# Editing a minibinder against bacterial carboxy-S-adenosyl-L-methionine synthase

Target synthase: MRDMLFKKPYFSDGEFCFNQDVVTVFDDMVSRSVPFYQELLVLMSHFVYDYFKSYNSVSIYDLGCSTGNFLKCLLNQNLNSFVRYHGIDSSSDMLSTLDSFQIDASIGQVSLIQHDLNNFISFNSMDVCLFNLVLQFIKPQNRLALIRNCYESLSPGGISFVVEKVVSPNNDIQSWFTKQYHSFKKQNGYSSEEIINKESALNNVLVPLSMEQNSKLLHDAGFKTVQPFFQWLNFFGILAIKER

Starting 72-residue binder: SPDREEALRLIFEIIRLIEEGDPDNSAEIQRLRKELLEVYERVGDSDINLQGLILGFFQVLYLDSDGSSSSN

Here is the predicted structure of the unmutated complex.
């Protein structure tokens, strides 16, 4: 008696049927809103595969893991290593979707933790720490401590990825980026004109930084190697490597 | 819970207005986002599941926004 397919929206004028719609809708919106998001996830998973191919096991912390899109990409890489995946998200709705995901116990294990990363959390030793679209929701004064805690938990030679929607400190460049992003969304049949930077109600919840400011946080946390590897307008990917 | 039902109604109404693609919806979307933030602040740590859901939606709205620039 279960519907197999959610229809998008959902737009019957009455009440919305709510079963698992919210999680599916959020995933869909992220994939449409972040340019090249699937390619970015695949690229990071390829790097993990190549970098750790000689390891017997790889321990991964996915901070803000949502429905586990990175894990799914990683498992498609046929790692020889046993994957110890730790997914952290504040949303139980997102985690419950990932909890239902079946993984062959011979190739890895999944641990899920519901936690707000603005609050202290203790990490076990790890090889990879992924900050995927999560740092802008951490209070600015808490970001260095979180990143440093992850850095100290990384094994020698361990890595961190940061994926973020950042702001340009140059107003003219930022205006042009915003215009180009609007055009990108129109090409995808998905346009809305709103100005989030005028929303005072969100400024305490969403505090984006520039790419340079995010790179500085990684350096200040102890990473000697900090390398941007992806940029499309305001969307950045940064790789950081802890020394051996 | 009544707070969860209110939050979900706001979330889906915001999504519906975004999907319409009408620039004239911008003011209504911003008003509904403010109402949703008021739910978020009212709930706080008393319902961490709802708190997490609302935060997740604010991230989606931020990623989708055309106006990601800082205040001038």
């Amino acid at each position: 008696m279960r519907d197999m397919l959610f229809k998008k929206p959902y737009f019957s004028d009455g009440e919305f049927c709510f079963n698992q719609d919210v999680v599916t809708v959020f995933d869909d919106m992220v994939s449409r809103s972040v340019p090249f998001y699937q390619e970015l996830l695949v690229l990071m998973s390829h790097f993990v595969y190549d970098y750790f191919k000689s390891y017997n096991s790889v321990s991964i912390y996915d901070l803000g893991c949502s429905t586990g899109n990175f894990l799914k990409c990683l498992l498609n890489q046929n790692l020889n290593s046993f994957v110890r995946y730790h997914g952290i998200d504040s949303s139980s709705d997102m985690l419950s979707t990932l909890d239902s995901f079946q993984i062959d116990a011979s190739i890895g294990q999944v641990s899920l933790i519901q936690h707000d990363l603005n609050n202290f959390i203790s990490f076990n030793s790890m090889d990879v720490c992924l900050f995927n679209l999560v740092l802008q929701f951490i209070k600015p004064q808490n970001r260095l401590a979180l990143i440093r805690n992850c850095y100290e938990s990384l094994s020698p030679g361990g890595i961190s990825f940061v994926v973020e929607k950042v702001v340009s400190p140059n107003n003219d460049i930022q205006s042009w980026f915003t215009k180009q992003y609007h055009s990108f969304k129109k090409q995808n049949g998905y346009s809305s004109e709103e100005i989030i930077n005028k929303e005072s109600a969100l400024n305490n919840v969403l505090v984006p930084l520039s790419m340079e400011q995010n790179s500085k946080l990684l350096h200040d946390a102890g990473f000697k190697t900090v390398q941007p590897f992806f940029q499309w307008l305001n969307f950045f990917g940064i790789l950081a490597i802890k020394e051996r | 819970s009544p707070d969860r039902e209110e939050a979900l109604r706001l979330i889906f109404e915001i999504i519906r207005l975004i999907e319409e693609g009408d620039p004239d919806n911008s003011a209504e979307i911003q008003r509904l986002r403010k109402e949703l933030l008021e739910v978020y602040e009212r709930v706080g740590d008393s319902d961490i599941n709802l708190q997490g859901l609302i935060l997740g939606f604010f991230q989606v709205l931020y990623l989708d926004s055309d106006g990601s620039s800082s205040s001038n």

The binder's third helix lies against target F26, M29, L133 and F137 and ends near target K165 and K185, with the other two helices adding flanking contacts. All structures and effects on binding here are computed, not measured. Each variant is made from the parent, the best design so far, and its edits are kept only where stated.

1. Binder F12 rests on target F18 and V22, while binder G56 grazes target F26. What do F12L and G56H do together? Result: Predicted affinity rises, and this variant becomes the parent. L12 has no steady contact, but H56 meets target F26, S66 and M94 and hydrogen-bonds to D89. Filling that partly polar space probably helps, though neither edit is tested alone.

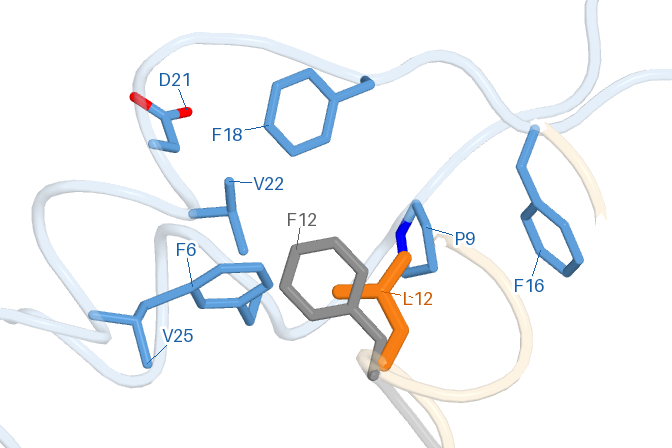
F12L near target F18, V22 and V25, with the old side chain gray, the new one orange and target residues blue. Throughout, dashed lines are the polar contacts of just the one model drawn; only those that persist from model to model count as bonds in the text.

2. Binder loop residue G67 brushes target T178 and I195 through N197. How does G67W fare? Result: Predicted affinity falls. W67 lies against target N197 and P208, and its backbone hydrogen-bonds to target T178 as binder D66 loses that bond. The loop may need glycine's flexibility.

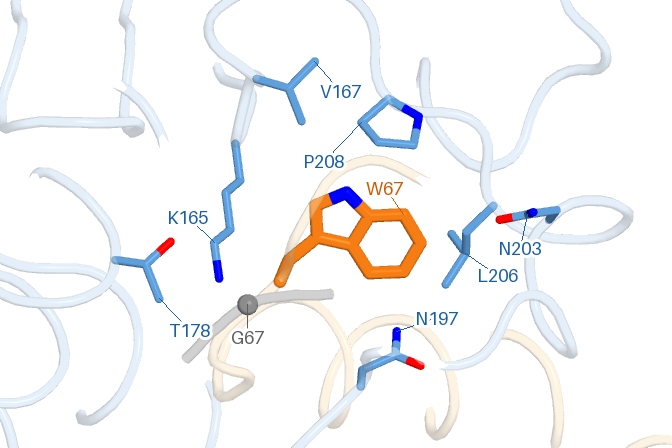
G67W with target T178, N197 and P208.

3. In the binder's third helix, F57 touches target F26. What follows from F57W? Result: Predicted affinity falls sharply. W57 reaches target M29 as well as F26, but binder D66 loses its links to target H182 and K185. The larger ring may disturb how the helix and following loop sit.

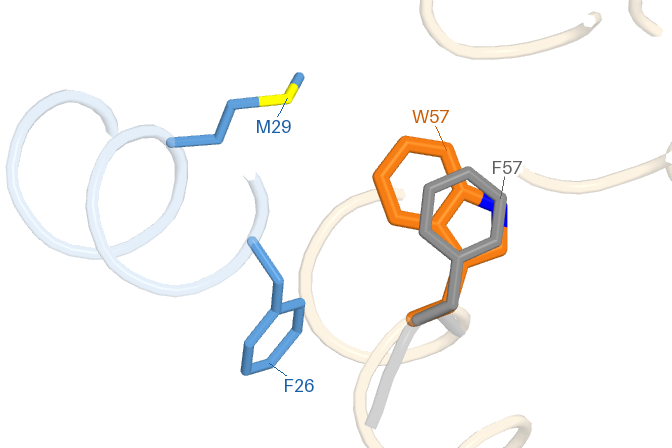
F57W with target F26 and M29.

4. Binder H56 hydrogen-bonds to target D89, and binder loop residue S69 touches target K198. What happens with H56Y and S69F? Result: The pair lowers predicted affinity. Y56 keeps target F26, S66 and M94 but loses D89, while F69 meets target N197, L202 and L206. The missing hydrogen bond is a plausible cause, although S69F could contribute.

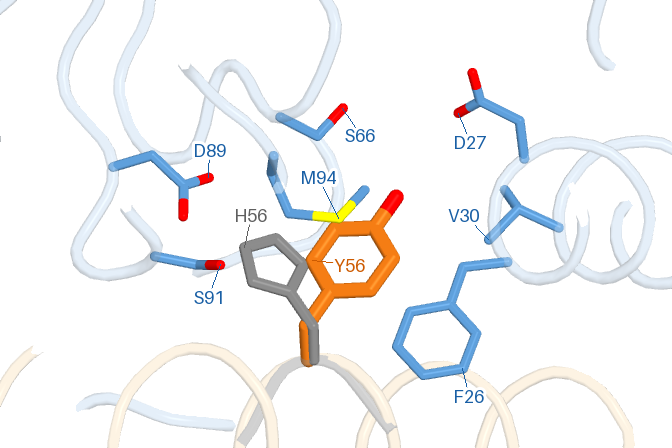
H56Y among target F26, S66, D89 and M94.

5. Early in the binder's third helix, N49 hydrogen-bonds to target S92 and Q114. What does N49S do? Result: Predicted affinity rises, and the edit joins the parent. S49 bonds to both the backbone and side chain of target S92, and binder I48 settles against target S90. The shorter side chain seems to fit this polar patch more closely.

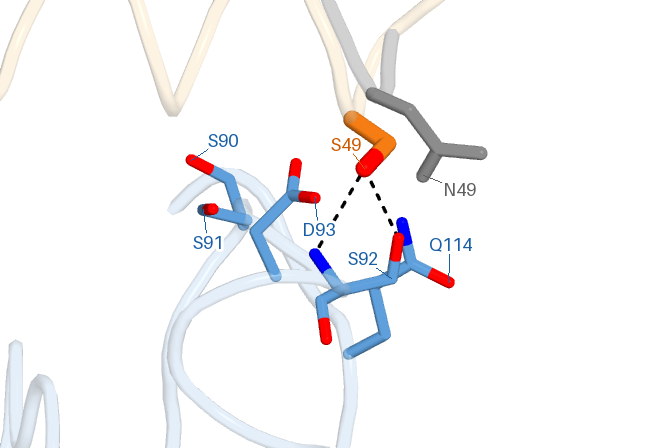
N49S near target S90, S92 and Q114.

6. R33, in the binder's second helix, touches target I196. Binder D64 hydrogen-bonds to target S33 and S192 and forms a salt bridge with K185. What comes of R33I with D64N? Result: Predicted affinity holds about level. I33 meets target L202, while N64 loses the salt bridge and S192 bond but gains target Y190. New packing may offset the lost polar contacts.

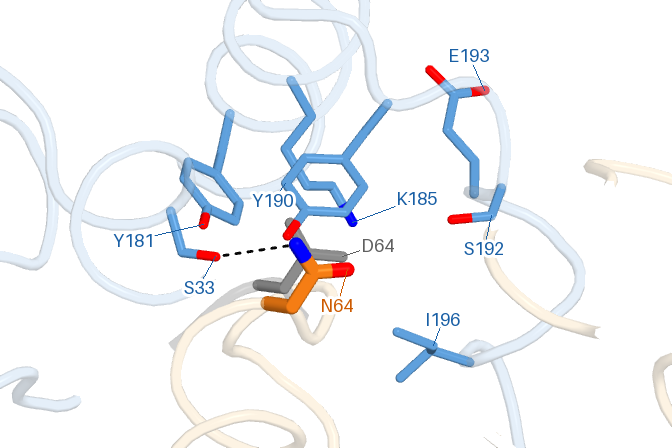
D64N with target S33, K185, Y190 and S192.

7. Binder L53, in the third helix, touches target F26 and D93, and binder loop residue D66 touches target T178, H182 and E194. How do L53Q and D66Y fare? Result: Predicted affinity drops. Q53 keeps target F26 and bonds to S91, and Y66 adds target Y181 and E193, but binder D64 loses its backbone bond to target K185. That loss, or a polar amide beside F26, may outweigh the gains.

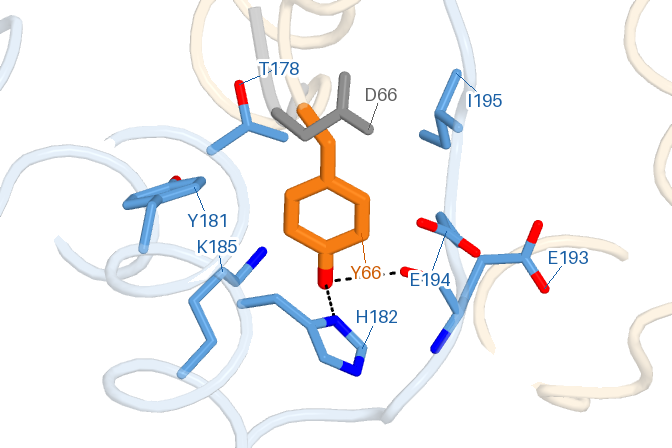
D66Y with target T178, Y181, H182 and E194.

8. Late in the binder's third helix, L61 only skims target I196. What does L61Y change? Result: There is a fall in predicted affinity. Y61 makes only glancing contact with target N197, which binder R33 now also touches. These contacts do not explain the fall.

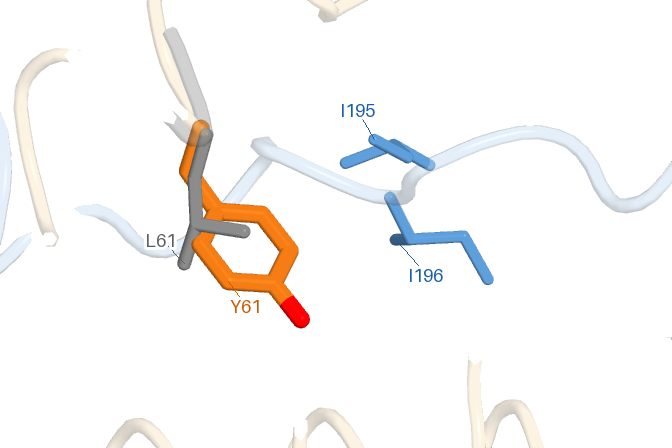
L61Y near target I195 and I196.

9. I48, near the start of the binder's third helix, leans on target S90. What is the effect of I48L? Result: Predicted affinity is essentially unchanged. L48 adds target Q114 and D116, and the binder's first helix gains target Y10 and F11, but binder E19 loses its salt bridge to target R32. The changes may cancel.

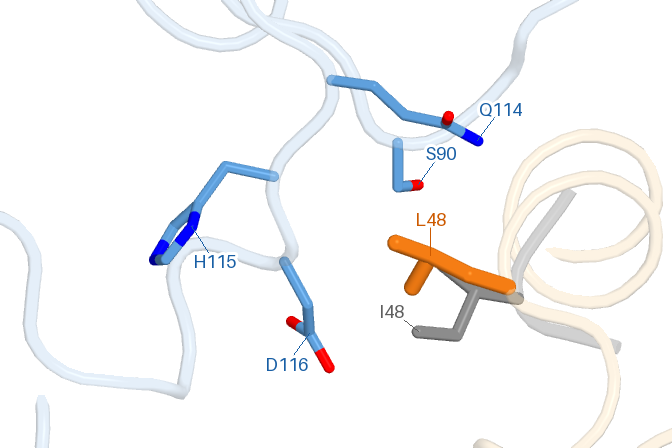
I48L with target S90, Q114 and D116.

10. On the binder's second helix, R33 touches target I196 and Y40 touches target V205. What about R33K with Y40L? Result: Predicted affinity stays much the same. K33 hydrogen-bonds to target N197 and the K198 backbone, and L40 keeps target V205. The new contacts appear to be an even trade.

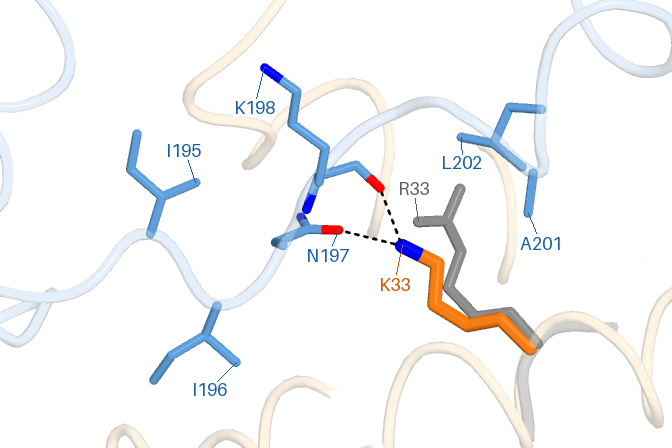
R33K near target I196, N197, K198 and A201.

11. R4, in the binder's first helix, forms a salt bridge with target D93, while G52, in its third, lies just within reach of target S90 and S91. What do R4S and G52N do? Result: Predicted affinity falls steeply. S4 trades the bridge for contact with target F16. N52 bonds to the target S90 backbone, but binder I48 loses S90 and binder S49 loses the target S92 backbone. Crowding at position 52, the lost bridge or both could be responsible.

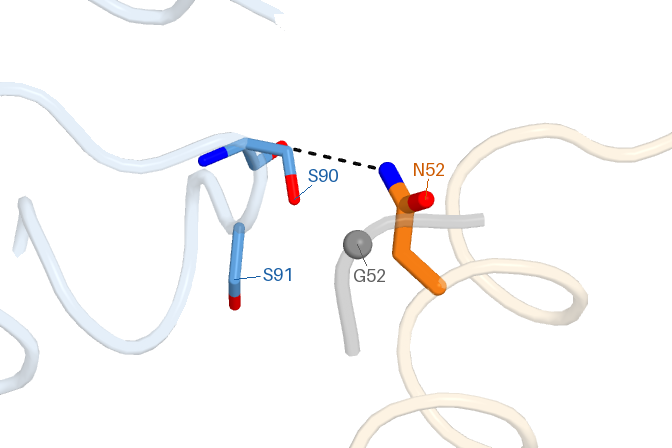
G52N beside target S90 and S91.

12. E20, in the binder's first helix, has no lasting contact with the target. Does the charge reversal E20R matter? Result: Predicted affinity hardly moves. R20 also finds no partner, which probably explains the tolerance.

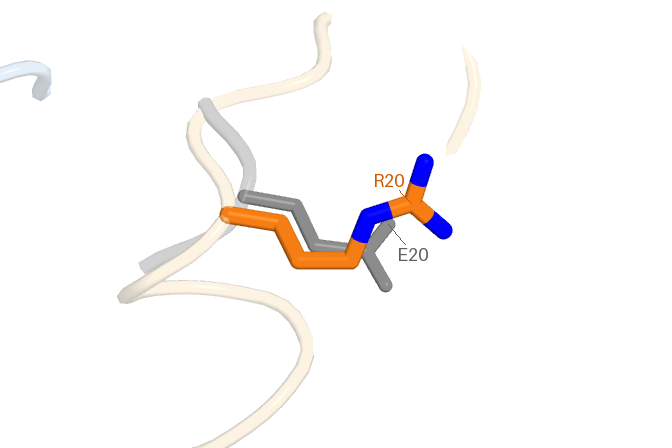
E20R, with no target residue close enough to draw.

13. F58, in the binder's third helix, sits against target L202 and V205, while the binder's terminal N72 has no steady partner. What follows from F58K and N72E? Result: Predicted affinity falls a long way. The binder can no longer be placed reliably, so its new contacts are unknown. Putting a charge on a hydrophobic patch is the likelier cause, though the edits are not separated.

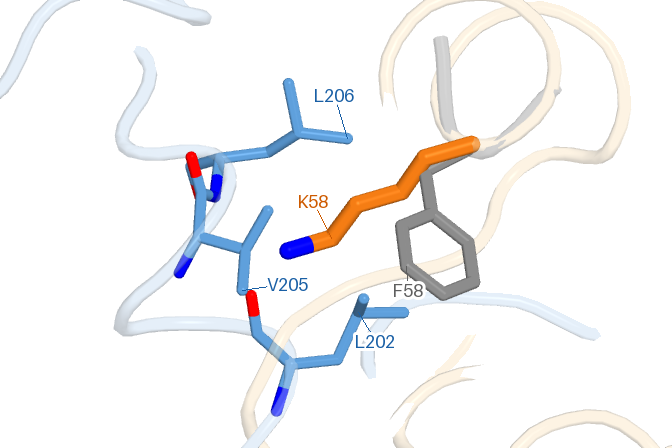
F58K laid onto the parent's pose, with target L202, V205 and L206.

14. I11, in the binder's first helix, touches target F26. How does I11L fare? Result: Predicted affinity declines. L11 still touches F26, and binder L12 gains target V22, so the contacts offer no clear reason. Isoleucine's shape may simply fit better.

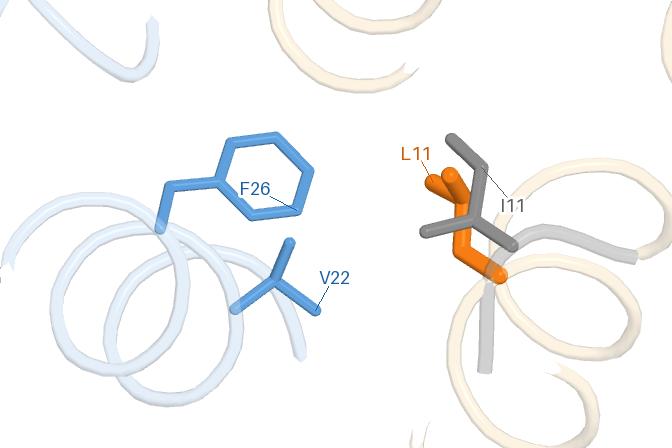
I11L with target V22 and F26.

15. In the binder's second helix, S26 touches target I195 and I29 has no regular partner. What do S26N and I29Y do? Result: Predicted affinity remains about level. N26 lets go of target I195 and Y29 picks it up, so one contact apparently replaces the other.

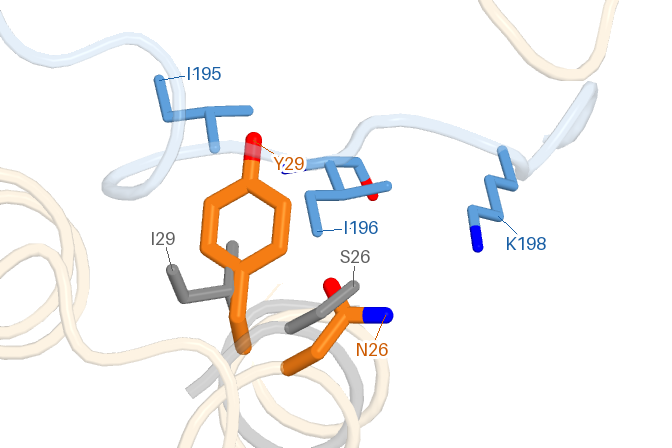
S26N and I29Y near target I195, I196 and K198.

16. Binder Q30, in the second helix, grazes target K198 and E199, as binder G52 does target S90 and S91. What comes of Q30S with G52R? Result: The fall in predicted affinity is large. S30 has no steady contact. R52 forms a salt bridge with target D116, but the binder shifts, parting its E19 from target R32 and its Y40 from target V205. As in variant 11, position 52 seems short of room, though another edit again accompanies it.

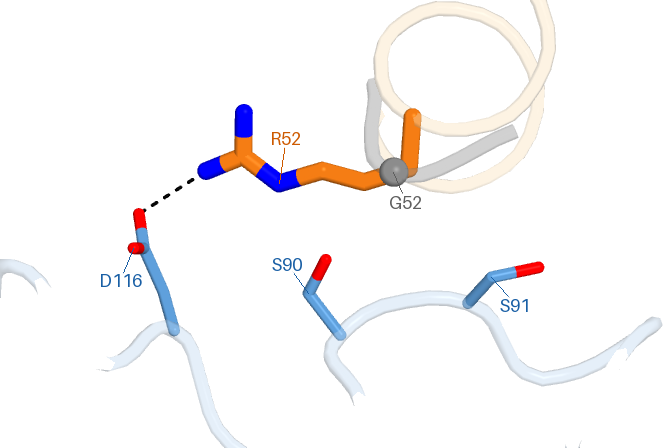
G52R with target S90, S91 and D116.

17. Midway along the binder's third helix, L55 rests on target F137. What does L55F do? Result: Predicted affinity goes down. F55 keeps target F137 and adds V205. No lost contact accounts for this, though the ring may be too bulky.

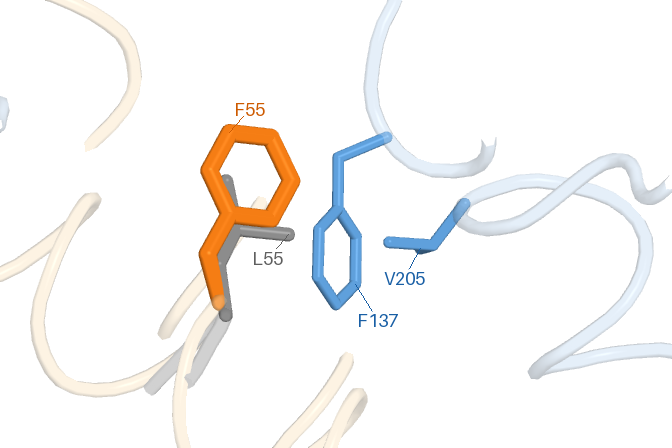
L55F with target F137 and V205.

The best design is variant 5, which carries F12L, N49S and G56H and has far higher predicted affinity than the start.

Final binder: SPDREEALRLILEIIRLIEEGDPDNSAEIQRLRKELLEVYERVGDSDISLQGLILHFFQVLYLDSDGSSSSN

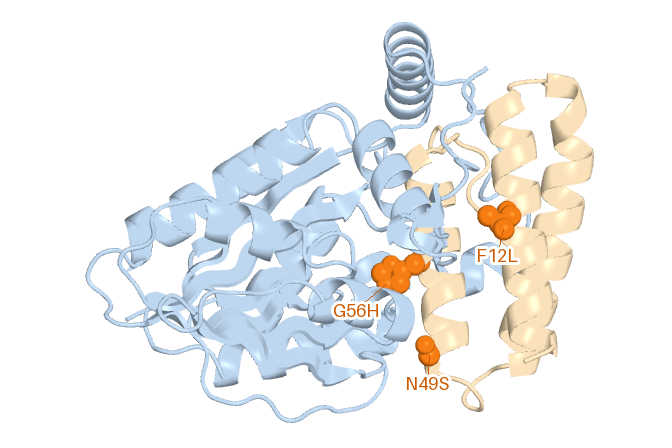
The final complex, with the target pale blue, the binder pale orange and side chains that differ from the start as orange spheres.

The predictions favor an interface carried by the binder's third helix: serine at 49 bonding to target S92, histidine at 56 reaching target D89, and probably glycine at 52. They also favor closely fitted hydrophobic side chains, with binder I11, L53 and F57 around target F26, binder L55 on target F137, and binder F58 on target L202 and V205. Binder Q59, Y62 and L63 hydrogen-bond to target L133, K165 and Y181, though no variant tests them.

The predictions argue against larger aromatics at binder positions 55, 57, 61 and 67 and, less certainly, against charge at 58, bulk at 52 or removing the salt bridge from binder R4 to target D93. Added contacts alone do not reliably raise predicted affinity.